# Reshaping a nanobody against a bacterial Sel1 repeat protein

The starting design was a 113-residue nanobody that met its target, a bacterial Sel1 repeat family protein, through both CDR loops and framework. All structures here were predicted by computer, and all outcomes were computed from their interfaces rather than measured.

Target sequence: MSSPEQSGPSTKQWLEALSLADNGDWTEAHELVQAGNDPAAFWIHANLHREEGDHGNAGYWYQRAGQDPREGDLREERDEIRKSLQD

Starting nanobody: QVQLQESGGGLVQAGGSLRLSCAASGNISSTAIRGWYRQAPGKEREFVAAIRGDGSTKYADSVKGRFTISRDNAKNTVYLQMNSLKPEDTAVYYCASLFVSYWGQGTQVTVSS

Co-folded model of the target and the binder:
């Protein structure tokens, strides 16, 4: 079985999604993460749905990400994700 | 790029135990979040357990009290101790960090009744 090309999601792509969300570019951020298949993508996806007020969908994505749902500041959560990606 | 390799799966009778290992190669921080996911045929891959750099853990409700995640930083390896196994635990188990560019082959766990 061949490995996939390294043209797919990367840490850089998730950092870009977080920057888009911080700038208010919700649709673009969502487009980057909705195709993602790793825990970081799931976590950012949850944050985006929490921002739009869809708490049921946010809960689904938090569970897939292995993260407790957050209820506080959206940007503080994005900073937490950013820091964790750099660990 | 970090590569993760699962091992330790097998066939076990219900009520039995298995210990899965996740060895990391490449530059993964000892504080990186690492976790386990599983996928049964015809179902979505689901979260099982995670361990953070500070040692805190999170478990899916379906495995709480039966599974324990732990980390050996000297061996750069994360373990999943699975006790009181049930047929519904049958799945391919994958380990992951927050970033996964490619899910590997995983390790098959089959629990017979």
């Amino acid at each position: 079985m061949s490995s996939p090309e390294q043209s797919g999601p990367s840490t850089k792509q998730w950092l870009e999604a977080l920057s888009l969300a911080d700038n208010g570019d919700w649709t673009e951020a969502h487009e980057l993460v909705q195709a993602g298949n790793d825990p970081a993508a799931f976590w950012i996806h949850a944050n985006l749905h929490r921002e739009e007020g869809d708490h049921g969908n946010a809960g689904y994505w938090y569970q897939r990400a292995g993260q407790d749902p957050r209820e506080g500041d959206l940007r503080e959560e994005r900073d937490e994700i950013r820091k964790s990606l750099q660990d | 790029q970090v590569q993760l390799q699962e091992s330790g799966g097998g066939l076990v009778q219900a009520g039995g135990s298995l210990r899965l290992s996740c060895a990391a190669s490449g530059n993964i921080s000892s504080t990186a979040i690492r976790g386990w996911y599983r996928q049964a045929p015809g179902k979505e891959r689901e979260f099982v357990a995670a361990i953070r750099g500070d040692g805190s853990t999170k478990y899916a409700d379906s495995v709480k009290g039966r599974f324990t995640i732990s980390r050996d930083n000297a061996k750069n390896t994360v373990y999943l101790q699975m006790n009181s196994l049930k047929p519904e635990d049958t799945a391919v188990y994958y380990c992951a960090s927050l970033f996964v560019s490619y899910w590997g082959q995983g390790t098959q766990v089959t629990v017979s009744s």

Residues are numbered sequentially along each chain, not by an antibody scheme. In the binder's CDR3, L98 lay against target P39, A40, W43 and S84, F99 against target P9 and S10, and V100 against target D38. From CDR2, K58 formed a salt bridge with target D68, and R52 hydrogen-bonded to target Q67. In the framework, Y37 bonded to the backbone of target R64 and A65, while E44 paired with the charge of R64.

Each design was made from the current lead, the best so far, and compared with it. All swaps were in the binder.

## L98I/F99S

L98 occupied the target's P39, A40, W43 and S84 patch, with a backbone hydrogen bond to A40, and F99 rested on target P9 and S10. Introducing L98I/F99S was predicted to raise binding, and this design became the current lead.

I98 lost the backbone bond but added target L85. S99 also touched L85 and bonded to the backbone of target D87, while binder S101 took up target S10. CDR3 seemingly settled differently, though neither swap could be credited alone.

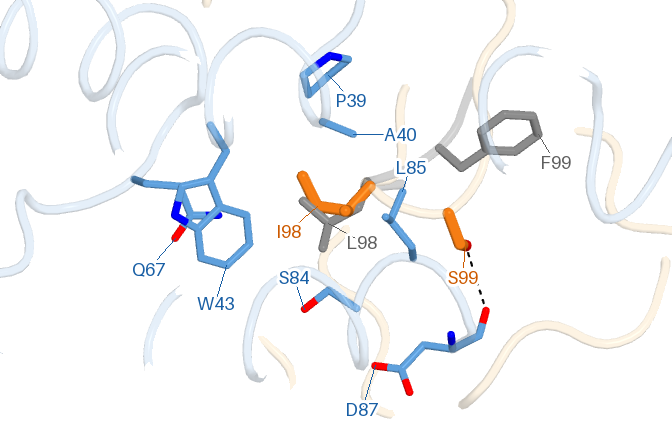
L98I/F99S near target P39, W43, L85 and D87, with old side chains gray, new ones orange and target residues blue. Throughout, dashed lines are the polar contacts of just the one model drawn; some don't hold up in repeat predictions, and the text doesn't count them.

## I33L/K58N

I33, in CDR1, grazed target Q67 and S84, while K58 lay along target G66 and Q67 and paired with D68. When I33L/K58N was tried, modelled binding dropped.

L33 brushed only Q67, and N58 bonded to the backbone of G66. Losing the salt bridge may have mattered, but binder I98 and S99 also slipped off target L85.

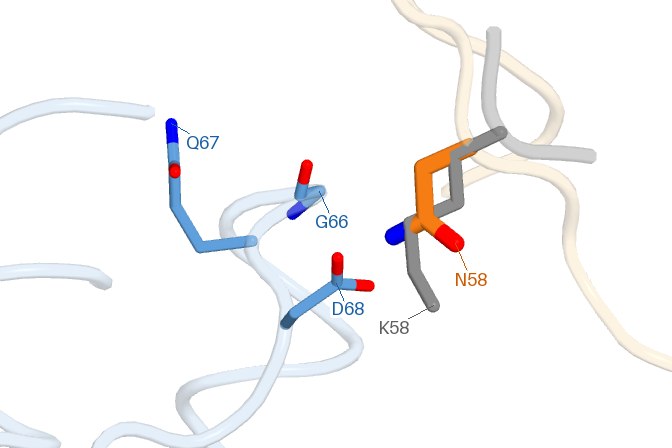
K58N beside target G66, Q67 and D68.

## I28Y/S99I

I28, in CDR1, only skimmed target D87, whereas S99 bonded to its backbone and touched target L85. With I28Y/S99I, the binder appeared in the prediction to bind far less tightly.

No reliable pose emerged. Isoleucine lacks serine's hydroxyl and tyrosine adds bulk, so either swap could have been responsible.

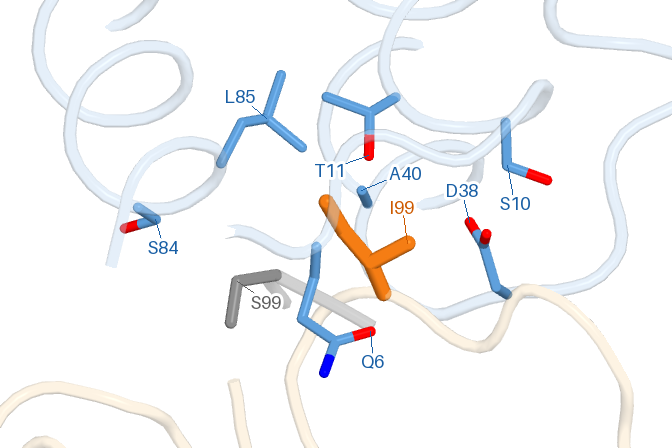
S99I among target S10, D38, S84 and L85.

## I28R

Here I28, with its marginal touch on target D87, was changed alone. With I28R in place, the binder plausibly bound worse, according to the model.

Arginine might have paired with the aspartate but found no lasting partner. Binder S29 lost D87 and S99 lost target L85, suggesting a disturbance beyond the swapped residue.

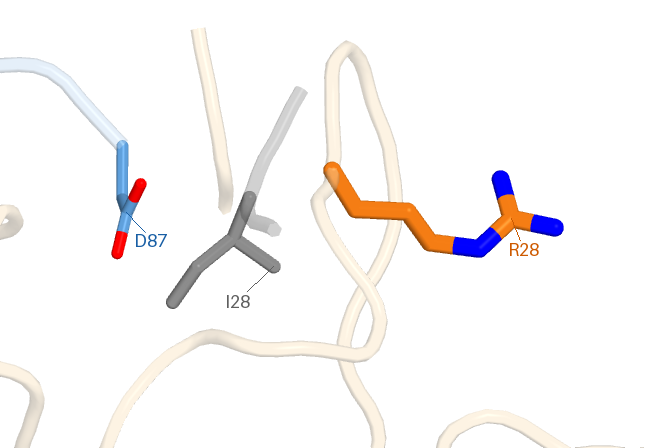
I28R near target D87.

## I33L/K58S

These swaps replaced I33, at the edge of target Q67 and S84, and K58, the partner of target D68. Due to I33L/K58S, the predicted interaction was severely undermined.

Both new side chains made only glancing contact, and serine could not supply lysine's charge. Binder E44 also lost its salt bridge to target R64, so the damage probably spread across the interface.

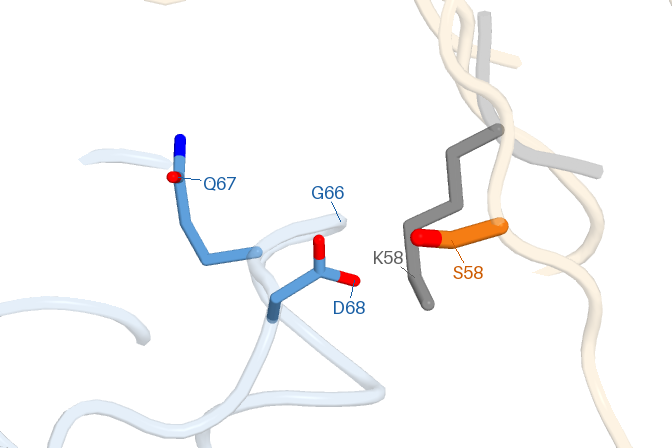
K58S beside target G66, Q67 and D68.

## I33V

I33, lightly touching target Q67 and S84, was shortened by one carbon. With I33V in place, predicted binding fell.

V33 kept no stable contact, and binder W103 stopped resting on target N37. Isoleucine's reach may have helped to seat the binder.

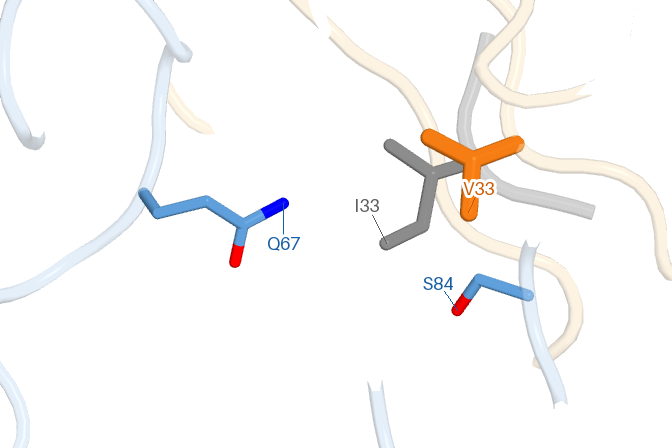
I33V near target Q67 and S84.

## I33T

The same isoleucine beside target Q67 and S84 became a small polar residue. Introducing I33T was expected to lower binding.

T33 did not engage the target, and binder I98 and S99 lost target L85. As with valine, a shorter side chain seemed to support the interface less well.

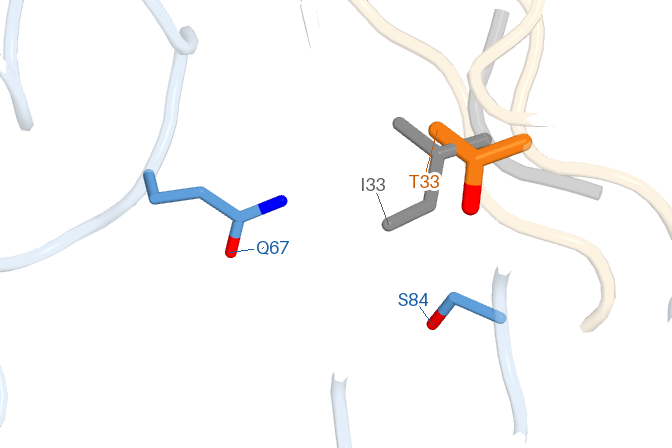
I33T near target Q67 and S84.

## R52S/S101L

In the current lead, R52 formed a salt bridge with target D68, and S101, in CDR3, touched target S10. When R52S/S101L was tried, binding dropped in the model.

L101 extended to target T11 and W14, but S52 lost contact altogether. Removing the arginine may have outweighed the added packing, although the effects were not separated.

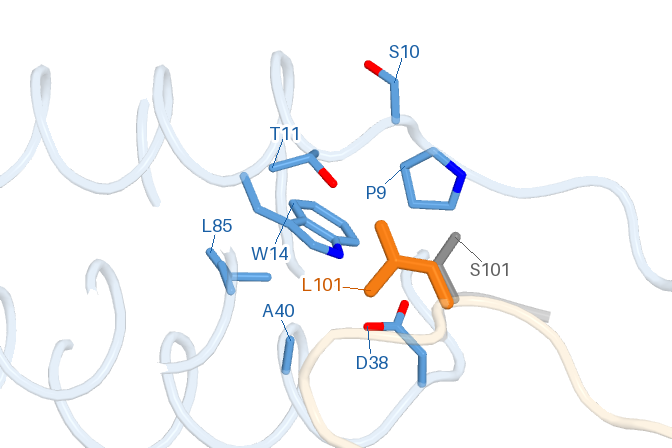
S101L facing target S10, T11 and W14.

## I98K

I98 sat against target P39, A40, W43, S84 and L85. With I98K, the modelled binder appeared to bind much less tightly.

It could not be placed with confidence. Burying a charge against this largely nonpolar patch was probably too costly.

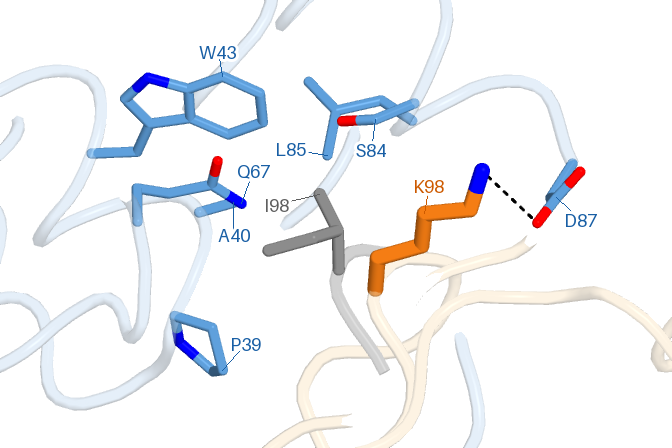
I98K at target P39, A40, W43, S84 and L85.

## K58N/S101F

K58 held the salt bridge to target D68, and S101 touched only target S10. With K58N/S101F in place, predicted binding was about the same, and the current lead was kept.

F101 spread over target P9, S10, T11, W14, D38 and L85. N58 bonded to the backbone of target G66, but both it and binder R52 were left without a salt bridge to D68. A gain and a loss may have cancelled.

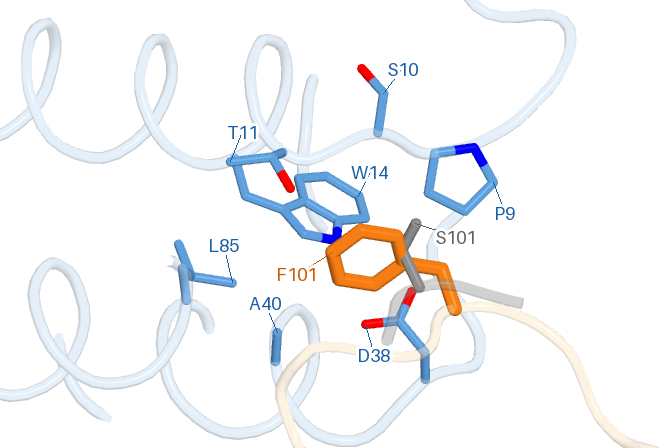
S101F among target P9, S10, T11, W14, D38 and L85.

## K58I

K58, lying along target G66 and Q67 and paired with D68, was now changed alone. Due to K58I, the computed interaction was undermined.

I58 touched the same loop but could not form a salt bridge, and binder S99, S101 and W103 lost contacts elsewhere. This acidic spot seemed to want charge as well as shape.

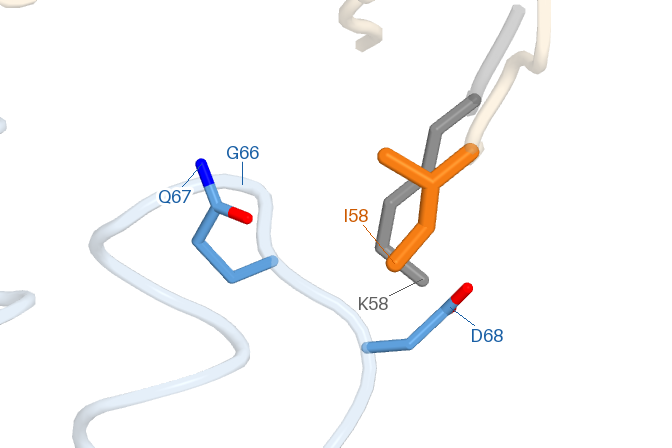
K58I against target G66, Q67 and D68.

## I98A/S99R

I98 covered the patch around target W43, and S99 met target L85 and D87. With I98A/S99R in place, predicted binding fell sharply.

No dependable pose was found. Alanine would leave much of the patch uncovered and arginine might not fit next door, but the blame could not be divided.

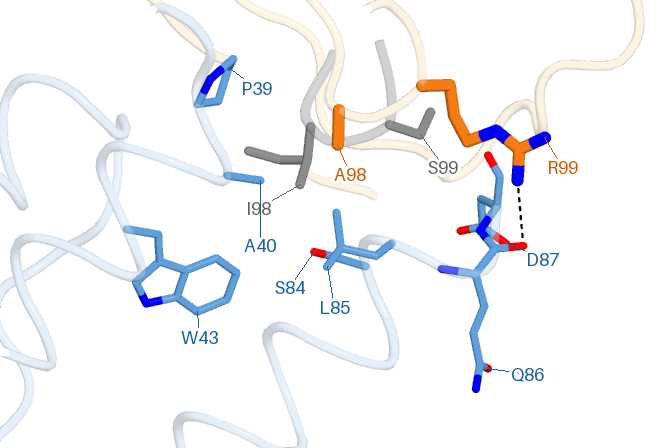
I98A/S99R near target P39, W43, L85 and D87.

## R52N

R52, in CDR2, paired with target D68. Introducing R52N was predicted to lower binding greatly.

The complex had no trustworthy pose. Asparagine lacks arginine's reach and charge, but so does serine, which had retained a pose alongside S101L, so the lost salt bridge was probably only part of the explanation.

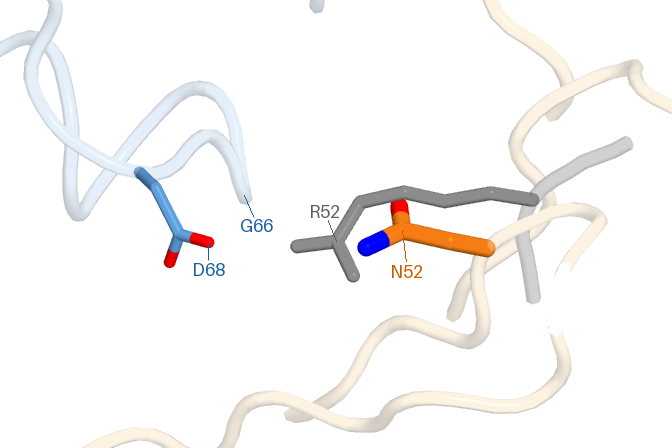
R52N near target G66 and D68.

## I98Y

I98 offered only a hydrocarbon surface to target P39, A40, W43, S84 and L85. When I98Y was tried, modelled binding rose markedly, and this design became the current lead.

Y98 gave up L85 but kept the rest of the patch, adding hydrogen bonds to target Q67 and the backbone of target A65. Its ring apparently covered the nonpolar surface while its hydroxyl reached the polar rim. The gain came even though binder R52 lost its salt bridge to target D68.

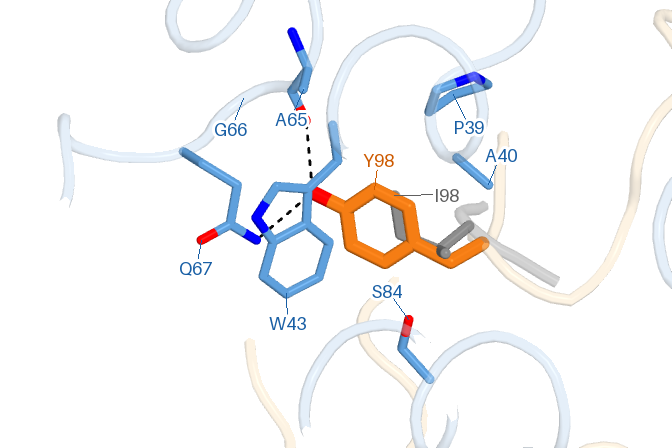
I98Y among target P39, A40, W43, A65, Q67 and S84.

## A96L

A96, at the base of CDR3, just brushed target P39. With A96L, the binder appeared to bind far less tightly in the model.

L96 pressed more fully on P39, but binder Y98 lost target A40 and its bond to target Q67. The extra bulk probably nudged the tyrosine out of place.

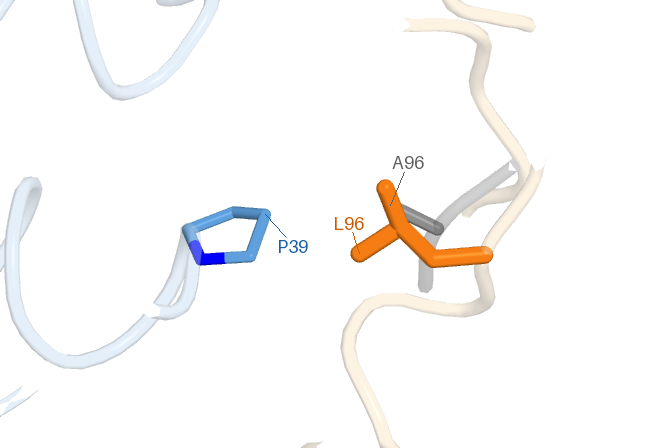
A96L beside target P39.

## S101F

S101 still touched only target S10. With S101F in place, the binder was predicted to bind better, and this design became the current lead.

F101 lay against target P9, S10, T11, W14, D38, A40 and L85, apparently filling a hollow that serine left open. This supported the idea that K58N had masked its benefit earlier, though position 98 had also changed since then.

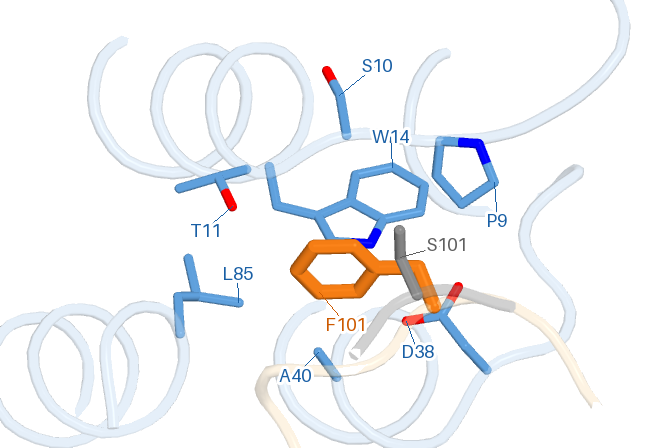
S101F among target P9, S10, T11, W14, D38, A40 and L85.

## S99K

S99 rested against target L85. Due to S99K, the predicted interaction was badly undermined.

K99 reached target Q86 and D87 as well but formed no salt bridge. The contacts did not explain so large a loss; a charge buried without a partner was one possibility.

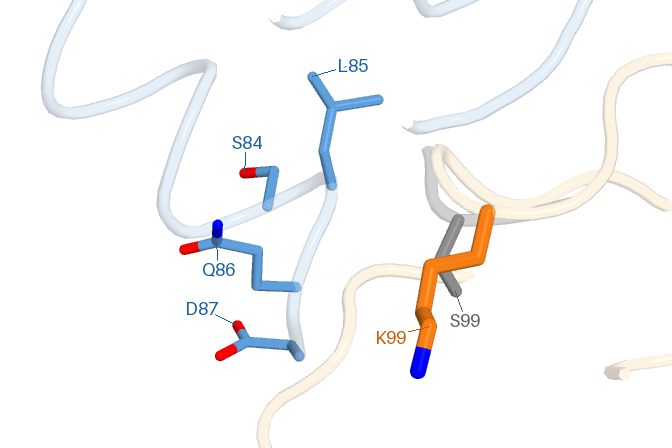
S99K beside target L85, Q86 and D87.

## Y98W

Y98 covered target P39, A40, W43 and S84 and bonded to A65 and Q67. With Y98W in place, computed binding fell.

W98 kept P39, W43 and the A65 backbone bond but lost A40, S84 and Q67, and binder Y37 lost its own bond to A65. The larger ring, lacking a hydroxyl, seemed a poorer match.

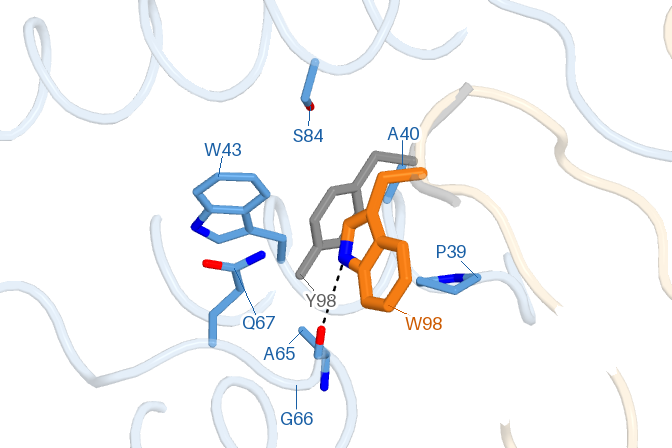
Y98W among target P39, A40, W43, A65, Q67 and S84.

## S97T

S97, in CDR3, made only faint contact with target P39. Introducing S97T was expected to lower binding substantially.

T97 touched P39 just as faintly, but binder F101 lost target T11, W14 and A40. The branched side chain may have altered the loop's shape and pulled the ring away.

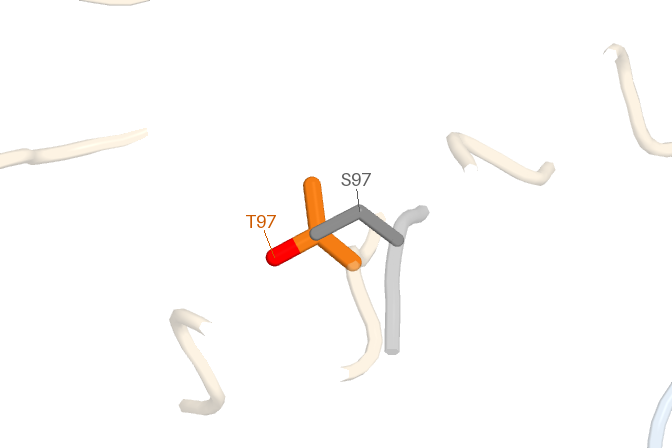
S97T, with no target residue close enough to be drawn.

## What this target wants from a binder

The best design overall carried L98Y, F99S and S101F relative to the start. Its interface was confidently modelled and its predicted binding far better.

Final nanobody: QVQLQESGGGLVQAGGSLRLSCAASGNISSTAIRGWYRQAPGKEREFVAAIRGDGSTKYADSVKGRFTISRDNAKNTVYLQMNSLKPEDTAVYYCASYSVFYWGQGTQVTVSS

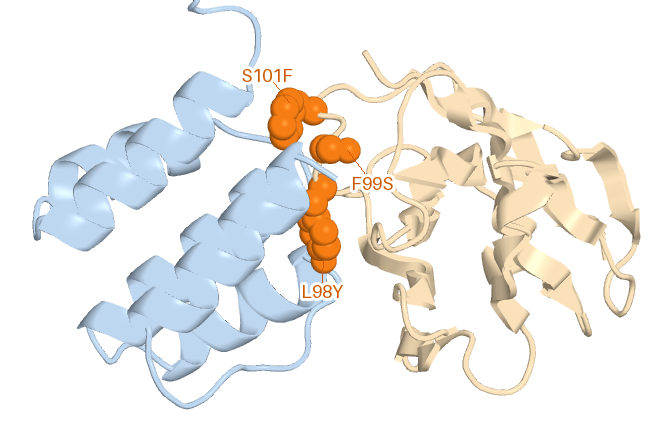
The whole final complex, with the target pale blue, the binder pale orange and side chains that differ from the start as orange spheres.

The predictions favored an interface carried by aromatic residues in CDR3. Binder position 98 did best with tyrosine, which covered target P39, A40 and W43 while bonding to A65 and Q67. Position 101 did best with phenylalanine, set between the target's P9 to W14 stretch, A40 and L85. Around these rings, the predictions favored small residues: A96, S97 and S99.

Further out, they favored keeping binder K58 paired with target D68, arginine at 52, and isoleucine at 28 and 33. Framework Y37 and E44, never swapped, held the target around R64.

The changes to avoid, on these predictions, were lysine at 98 or 99, added bulk at 96 or 97, shortening I33 and removing the positive charges in CDR2. Extra contact helped little when it dislodged Y98 or F101.